# Side-chain changes in a minibinder against a YadA-like protein

The target is the trimeric autotransporter adhesin YadA-like C-terminal membrane anchor domain-containing protein from Synechococcales.

Target sequence: MSQQSASLLQQGVAIDGLSSEMSGVKQSIAVLDQNLNSLGNGVAGATALASALASLPVESVQSPLSCGVGSGGYSDRYALAMGCAVHLASSLSLNAGGAYLFGGSSSYGGGSLSDVAGRFGLTYRFGAHDEQPTRTAQAQRKLEQDLKAVKDENRALQSMFMALQRRVDLLHAAAAKP

Starting minibinder sequence: SAALLREIAADNAELKRRLDNLTADIDDLERKMATGSAPPEENAAQLAEIIATGRSIGAFIGSINRKIPREEELNS

The two are predicted to dock like this:
């Protein structure tokens, strides 16, 4: 066998080895691509869930309870949320809610992303006590109106008493004359 | 008669006392509402009492007026 023939055989073996390694690399790239697509889909889902939760009430100012529904989307993923906020004190509100992601959960590289999310929070308002429109403010206005009506009635009673006092004075004057 | 005059004078003194108390109760409720020192439920209950007392005083004024003789009867 010539020296040229031996060299070509060695190059043939090396090319076969590189081809086998290339096939393994292509397999690994395909797995990574699938994992990246699944992660991208999961991130879009998480973003849709967060957007849906962000549409819900965080405090209730004008009533003791506020509830809402909302939706969120990112890319081709969509979520629906529902939640409420309650008025605990004049400056304090509590909120809670949950969201559901359409299209199921996602997996990536041995992990997973859920198709549900929740929130829970407290809100404290500083310095706005007197400007807060509440059912308490409506009840206070009613009491003030009723108090005004009672003060008017008291003035009428005072007037009637003064009229009565004049009649009593006339009675005493008549009794004093022989 | 002298007994009737004493009764009317006593009723008038009691009426004055009740009216002064009612006025003081109204002022007290107004102060509590302005300072926020009492719960709204207590303020509403006090207002209901004041309204009832005002009606009682009005009825009492009416009863005293009915006791007072007409001018013709006094001059006889």
């Amino acid at each position: 066998m010539s020296q040229q023939s031996a060299s070509l055989l060695q190059q043939g073996v090396a090319i076969d080895g590189l081809s086998s390694e290339m096939s393994g690399v292509k397999q690994s790239i395909a797995v990574l691509d699938q994992n990246l697509n699944s992660l991208g889909n999961g991130v879009a889902g998480a973003t849709a869930l967060a957007s849906a939760l962000a549409s819900l009430p965080v405090e209730s100012v004008q009533s003791p309870l506020s509830c809402g529904v909302g939706s969120g989307g990112y890319s081709d993923r969509y979520a629906l949320a529902m939640g409420c906020a309650v008025h605990l004190a004049s400056s304090l509100s509590l909120n809670a809610g949950g969201a559901y992601l359409f299209g199921g959960s996602s997996s990536y590289g041995g992990g997973s992303l859920s198709d549900v999310a929740g929130r829970f929070g407290l809100t404290y308002r500083f310095g706005a006590h007197d400007e807060q429109p509440t059912r308490t403010a409506q009840a206070q206005r009613k009491l003030e109106q009723d108090l005004k009506a009672v003060k008017d009635e008291n003035r009428a009673l005072q007037s009637m008493f003064m009229a009565l006092q004049r009649r009593v004075d006339l009675l005493h004057a008549a009794a004093a004359k022989p | 008669s002298a007994a009737l005059l004493r009764e009317i004078a006593a009723d008038n003194a009691e009426l004055k006392r009740r009216l002064d108390n009612l006025t003081a109760d109204i002022d007290d409720l107004e102060r509590k509402m302005a300072t926020g020192s009492a719960p709204p439920e207590e303020n509403a209950a006090q207002l209901a009492e004041i309204i009832a007392t005002g009606r009682s005083i009005g009825a009492f004024i009416g009863s005293i007026n009915r006791k007072i003789p007409r001018e013709e009867e006094l001059n006889s």

All structures and binding outcomes described here are computed predictions, not measurements.

## p.Asp20Glu and p.Asn65Ala

With p.Asp20Glu and p.Asn65Ala engineered into the binder, the target is predicted to find it an essentially unchanged partner. The changes lengthen an acidic side chain in helix 1 and remove an amide from helix 2. Neither design can be placed reliably on the target, and the starting sequence remains the reference, the best design so far and the basis of the next variant.

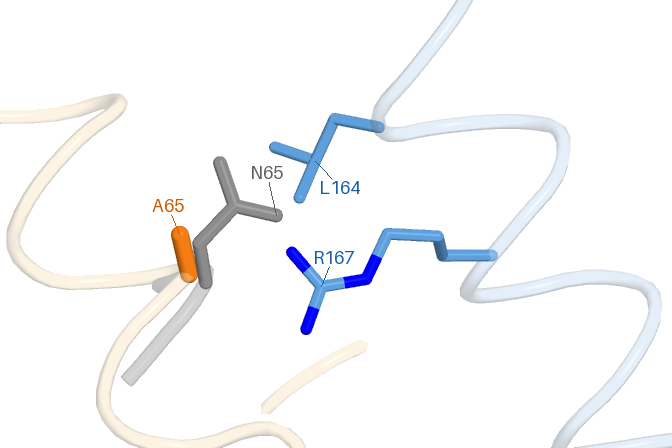
The p.Asn65Ala site beside target Leu164 and Arg167, with the old side chain in gray, the new one in orange and target residues in blue. Dashes in these pictures mark polar contacts in a single prediction; only those that persist from model to model count as bonds in the text.

## p.Lys16Arg

For the p.Lys16Arg variant, computed binding shows a loss relative to the reference. This helix 1 change keeps the positive charge but spreads it over a broader guanidinium group. The binding mode remains uncertain, so no contact explains the loss.

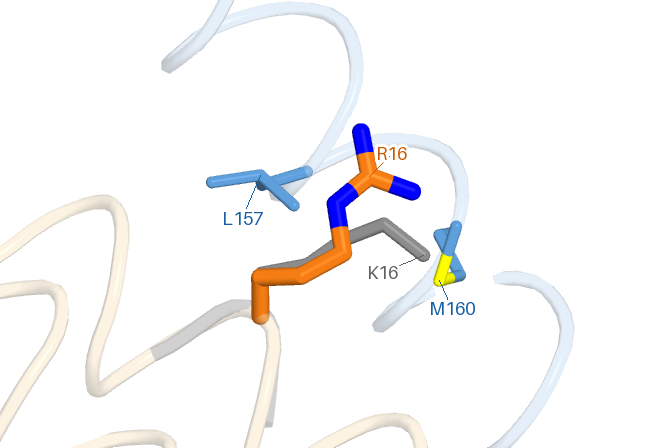
The p.Lys16Arg site with target Leu157 and Met160, the old binder superposed on the new pose.

## p.Leu19Ile and p.Pro69Ile

Built from the reference, the variant carrying p.Leu19Ile and p.Pro69Ile is predicted to be the weaker binder. Each helix receives a β-branched hydrophobic residue. Without a dependable model of either complex, the cause is unclear, and both changes are dropped.

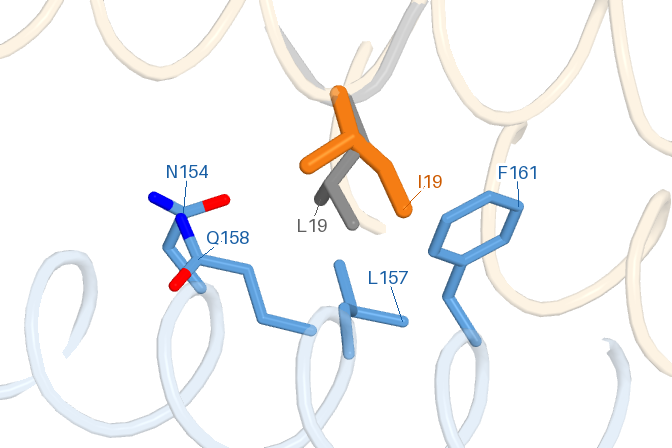
The p.Leu19Ile site with target Asn154, Leu157, Gln158 and Phe161, the old binder superposed on the new pose.

## p.Glu30Gln and p.Leu47Tyr

Relative to the reference, p.Glu30Gln and p.Leu47Tyr make the modelled interaction weaker. One neutralizes a charge in helix 1, and the other puts a bulky aromatic ring in helix 2. The binder still has no settled position from which to interpret the result.

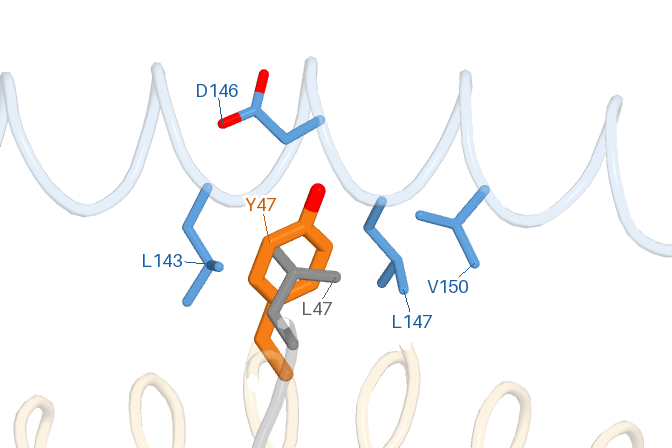
The p.Leu47Tyr site with target Leu143, Asp146, Leu147 and Val150.

## p.Leu15Phe and p.Glu30Ile

If p.Leu15Phe and p.Glu30Ile are introduced, the target is expected to find the binder a looser partner. Both add nonpolar surface to helix 1, yet no well-defined interface emerges. The starting sequence stays the reference.

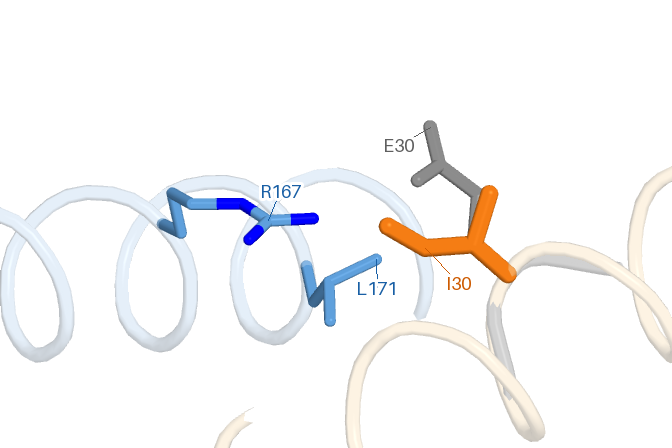
The p.Glu30Ile site with target Arg167 and Leu171, the old binder superposed on the new pose.

## p.Gly54Gln

Predicted binding of the p.Gly54Gln variant shows a large gain over the reference. The binder now takes a well-defined position along a helical stretch of the target. In helix 2, Gln54 donates a hydrogen bond to the backbone of target Val150 and rests against target Val150, Glu153 and Leu157.

Glycine has no side chain to offer, whereas glutamine supplies methylene groups for packing and a terminal amide that may fix the binder's register. Replacing glycine probably also steadies the helix. This variant becomes the reference.

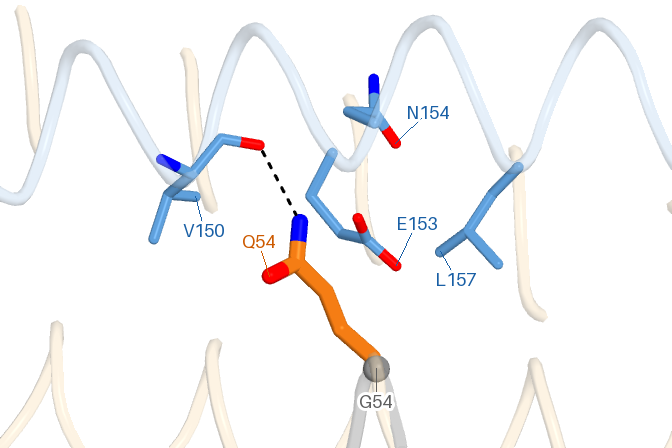
The p.Gly54Gln site with target Val150, Glu153, Asn154 and Leu157.

## p.Leu29Val and p.Leu74Asn

Derived from the new reference, the variant with p.Leu29Val and p.Leu74Asn is the weaker binder in the prediction. Binder Leu29 only grazes target Leu147, while binder Leu74 lies against target Leu171; neither replacement keeps a persistent contact. Binder Leu47 also shifts from target Val150 to Leu147. Reduced hydrophobic coverage of the target's leucines is a plausible cause, although the two changes cannot be separated. Neither is kept.

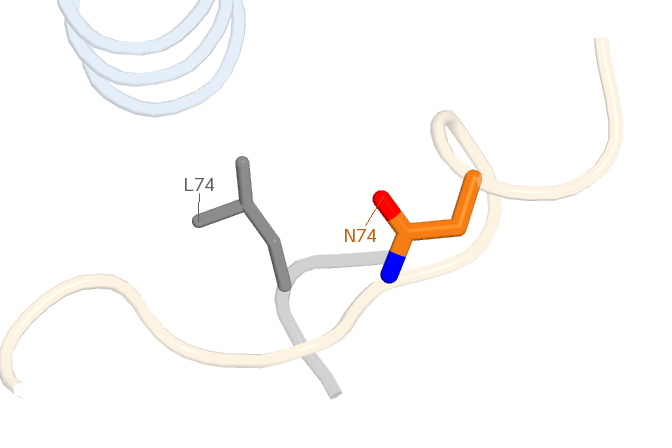
The p.Leu74Asn site, the old binder superposed on the new pose, with no target residue near enough to draw.

## p.Glu30Tyr and p.Gln54Glu

Compared with the reference, p.Glu30Tyr and p.Gln54Glu weaken the predicted interaction. Binder Tyr30 still meets target Leu147 but forfeits the glutamate's salt bridge to target Lys151. Binder Glu54 preserves the glutamine's packing but loses the hydrogen bond to the backbone of target Val150.

A charged carboxylate cannot donate that bond and may be repelled by target Glu153, though either change could contribute to the loss. New contacts from binder Ile26 to target Lys151 and binder Ile68 to target Leu171 do not compensate, and the reference stands.

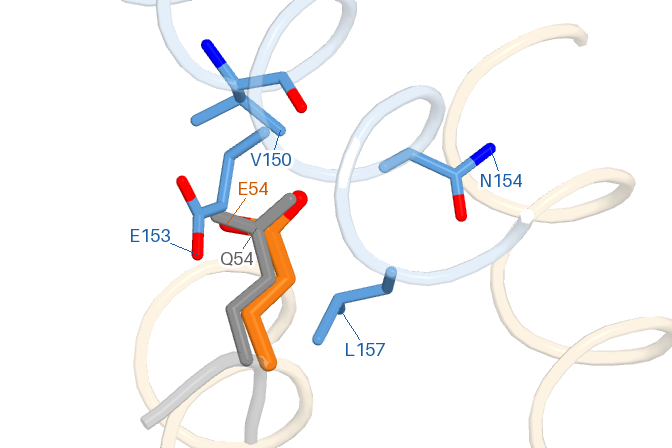
The p.Gln54Glu site with target Val150, Glu153, Asn154 and Leu157.

## p.Ile64Val and p.Ile68Glu

Once p.Ile64Val and p.Ile68Glu are introduced, the binder is predicted to be a far looser partner. In the reference, binder Ile64 sits against target Leu164 and binder Ile68 against target Arg167; the variant has no reliable placement at all. Although glutamate might seem a natural match for arginine, the result suggests that this part of helix 2 needs nonpolar bulk at one or both positions. Both changes are discarded.

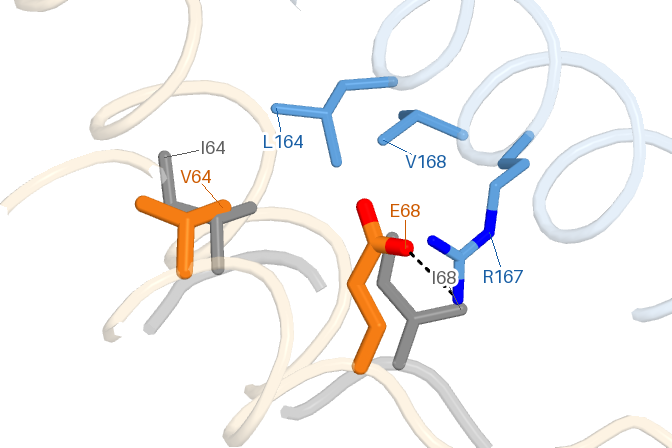
The p.Ile68Glu and p.Ile64Val sites with target Leu164, Arg167 and Val168.

## p.Leu15Phe and p.Ile64Leu

For p.Leu15Phe combined with p.Ile64Leu, computed binding is roughly at parity with the reference. Binder Phe15 retains the leucine's contact with target Phe161 and also reaches target Leu164, which binder Leu64 now only brushes.

Elsewhere, binder Asn12, Leu19 and Glu30 gain packing against target Phe161, Gln158 and Lys151, respectively, while binder Ile8, Leu19 and Gln54 lose it against target Val168, Phe161 and Leu157. The gains and losses appear to cancel, and the reference is retained.

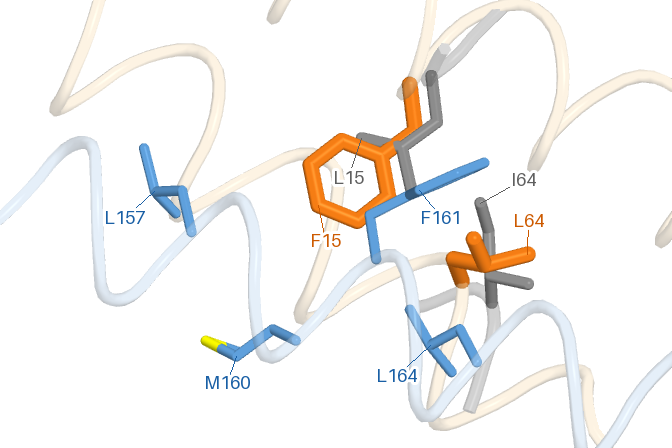
The p.Leu15Phe and p.Ile64Leu sites with target Leu157, Met160, Phe161 and Leu164.

## p.Gln54Asn

The p.Gln54Asn variant, built from the reference, is predicted to be much the weaker binder. Binder Gln54 reaches the backbone of target Val150 and lies along target Glu153 and Leu157, but with asparagine the complex is no longer well defined. Because the amide is preserved and only a methylene group is removed, reach seems to matter as well as hydrogen-bonding chemistry. Glutamine stays.

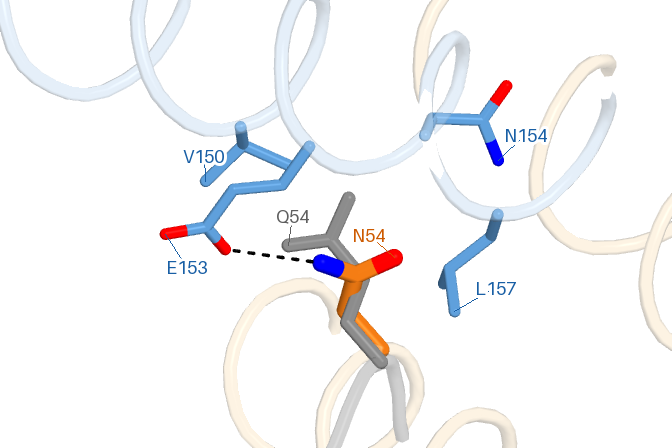
The p.Gln54Asn site with target Val150, Glu153, Asn154 and Leu157.

## p.Asn12His and p.Glu30Pro

Relative to the reference, p.Asn12His and p.Glu30Pro leave the modelled interaction about as strong. Binder His12 exchanges the asparagine's hydrogen bond to target Gln165 for packing against target Phe161, Leu164, Gln165 and Val168. Binder Pro30 still touches target Leu147 but cannot form the salt bridge to target Lys151.

Binder Leu19 and Leu47 pick up target Gln158 and Leu147, respectively, while binder Ile8 and Met33 release target Val168 and Leu147. The histidine's broader contact may offset the lost charge pair and the usual cost of proline in a helix. Neither change is carried forward.

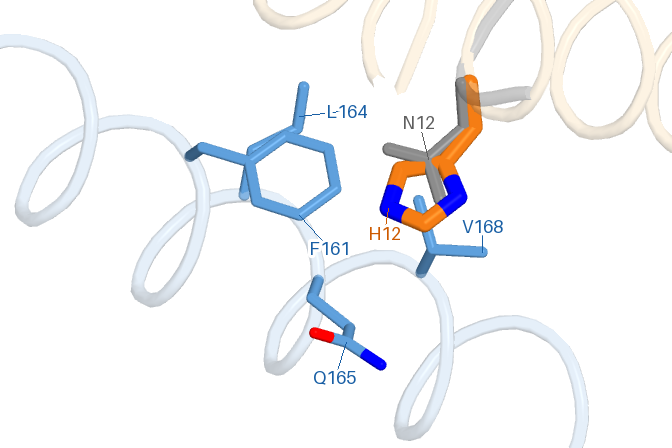
The p.Asn12His site with target Phe161, Leu164, Gln165 and Val168, the old binder superposed on the new pose.

## p.Pro40Asn and p.Pro69Asp

If p.Pro40Asn and p.Pro69Asp are engineered into the binder, the target is predicted to find it a tighter partner. Binder Asn40 settles against target Leu143, which the proline scarcely reaches. Binder Asp69 trades the proline's contact with target Leu171 for a salt bridge to target Arg167.

Binder Ile68 additionally engages target Leu164 and Leu171, and binder Glu30 adds packing against target Lys151, although binder Ile8 loses target Val168. The gain may reflect the new charge pair, a helix 2 relieved of prolines, or both. The two changes enter the reference together.

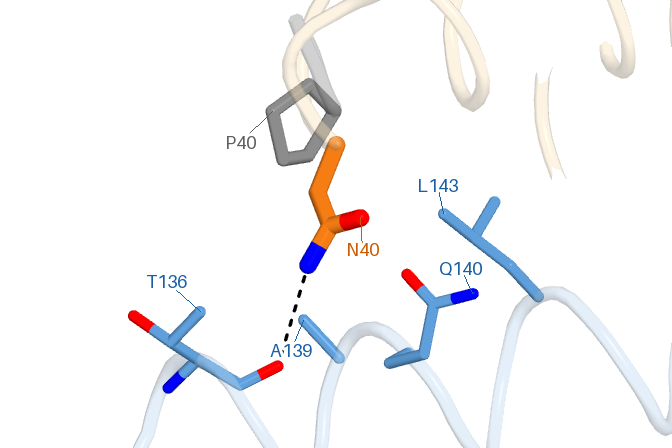
The p.Pro40Asn site with target Thr136, Ala139, Gln140 and Leu143.

## p.Ile57Val and p.Glu71Val

When the variant with p.Ile57Val and p.Glu71Val is examined, the result is a loss of predicted binding relative to the reference. Binder residue 57 meets target Leu157 both before and after, as binder residue 71 does target Leu171, so the contacts do not explain the loss. Valine's short reach and modest helix propensity are possible factors. The reference is unchanged.

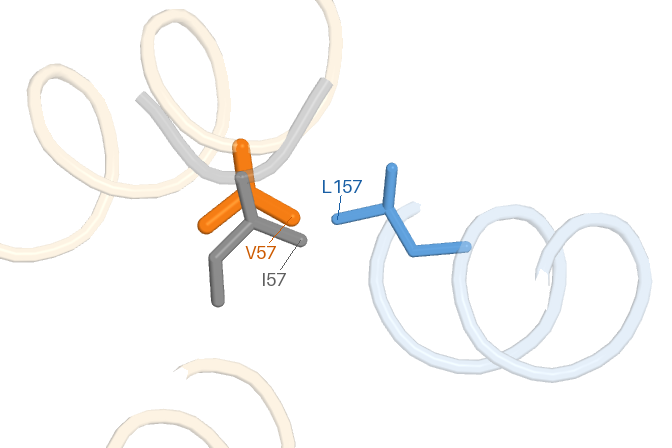
The p.Ile57Val site with target Leu157.

## p.Leu5Tyr and p.Glu72Asp

Made from the reference, the variant with p.Leu5Tyr and p.Glu72Asp is predicted to be neither appreciably stronger nor weaker. Binder Tyr5 keeps the leucine's contact with target Leu171 and adds packing and a hydrogen bond to target His172. Binder Asp72 maintains the glutamate's salt bridge to target Arg167. The added contacts bring no evident net benefit in this pairing, and neither change is adopted.

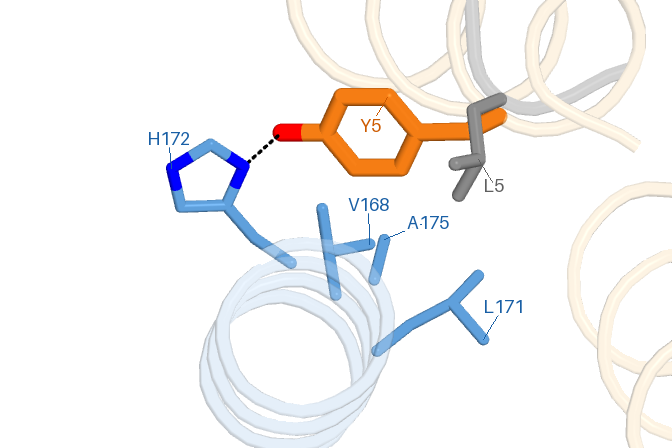
The p.Leu5Tyr site with target Val168, Leu171, His172 and Ala175.

## p.Leu47Tyr

Against the reference, p.Leu47Tyr alone makes the computed interaction far weaker. Binder Leu47 fits against target Asp146 and Val150, whereas the tyrosine variant cannot be positioned with confidence. The rigid, larger ring probably does not fit between the helices, which is consistent with the earlier loss when this change accompanies p.Glu30Gln. Leucine is retained.

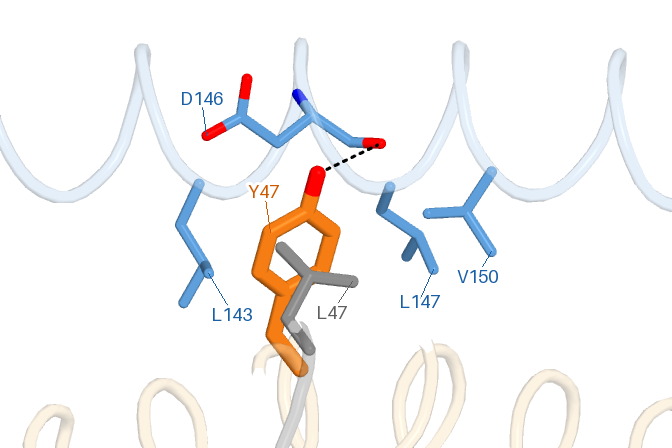
The p.Leu47Tyr site with target Leu143, Asp146, Leu147 and Val150.

## p.Ala9Asp and p.Lys16Ala

With p.Ala9Asp and p.Lys16Ala in place, the target is expected to find the binder a tighter partner. Binder Asp9 forms a hydrogen bond with target His172, which the alanine only skims, and binder Leu5 now also rests on that histidine. Binder Ala16 preserves the lysine's contact with target Phe161.

The carboxylate plausibly secures this end of helix 1, while alanine favors helix formation and removes a flexible charged group beside an aromatic ring. Their separate contributions are unknown, and both are carried forward.

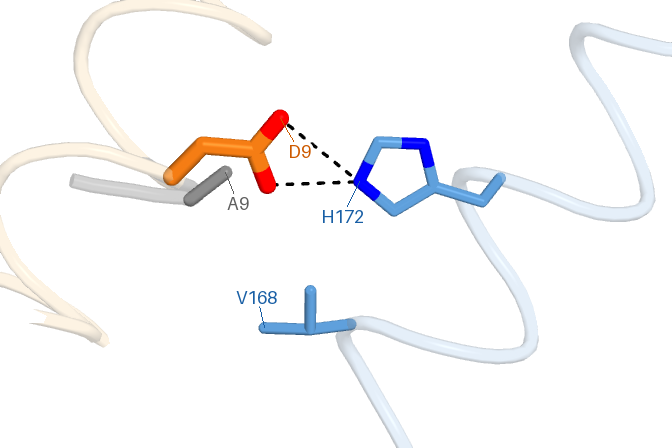
The p.Ala9Asp site with target Val168 and His172.

## The resulting design and the target's preferences

The best design overall carries p.Ala9Asp, p.Lys16Ala, p.Pro40Asn, p.Gly54Gln and p.Pro69Asp. It has a confidently modelled interface and is predicted to bind far better than the starting sequence.

Final sequence: SAALLREIDADNAELARRLDNLTADIDDLERKMATGSAPNEENAAQLAEIIATQRSIGAFIGSINRKIDREEELNS

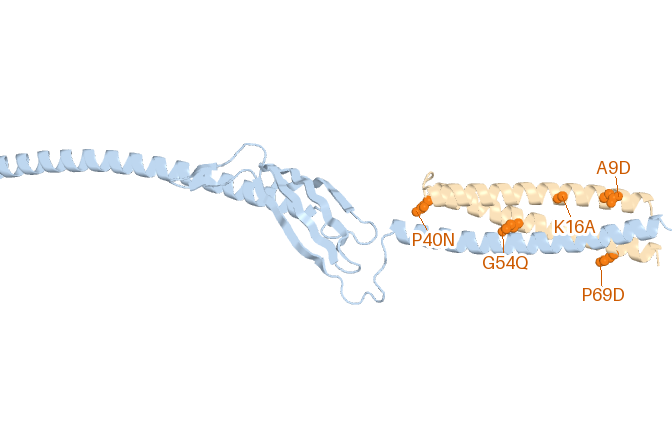
The whole final complex, with the target in pale blue, the binder in pale orange and side chains that differ from the start as orange spheres.

The predictions favor a pair of helices covering the target from Leu143 to His172. The clearest requirement is glutamine at binder position 54, a neutral donor long enough to reach the backbone of target Val150. Aliphatic side chains surround it: binder Ile26, Leu47, Ile50 and Ile51 gather around target Val150, while binder Ile57, Ile61, Ile64 and Ile68 follow target Leu157, Met160, Leu164 and Leu171. Binder Leu15, Ala16 and Leu19 cover target Phe161, and binder Met33 and Asn40 meet target Leu143.

The favored design also matches the target's polar groups. Binder Asn65, Asp69 and Glu72 converge on target Arg167, binder Asp9 pairs with target His172, and binder Glu30 with target Lys151. Binder Asn12 hydrogen-bonds to target Gln165, and binder Thr23 to target Asn154 and Gln158.

Aromatic residues at binder positions 5, 12 and 15 are tolerated in certain pairings, without net gain. The predictions argue most strongly against glycine or asparagine at binder position 54, tyrosine at 47, and valine at 64 combined with glutamate at 68. On the evidence of paired changes only, they also discourage glutamate at 54, valines at 57 and 71, and giving up the leucines at 29 and 74.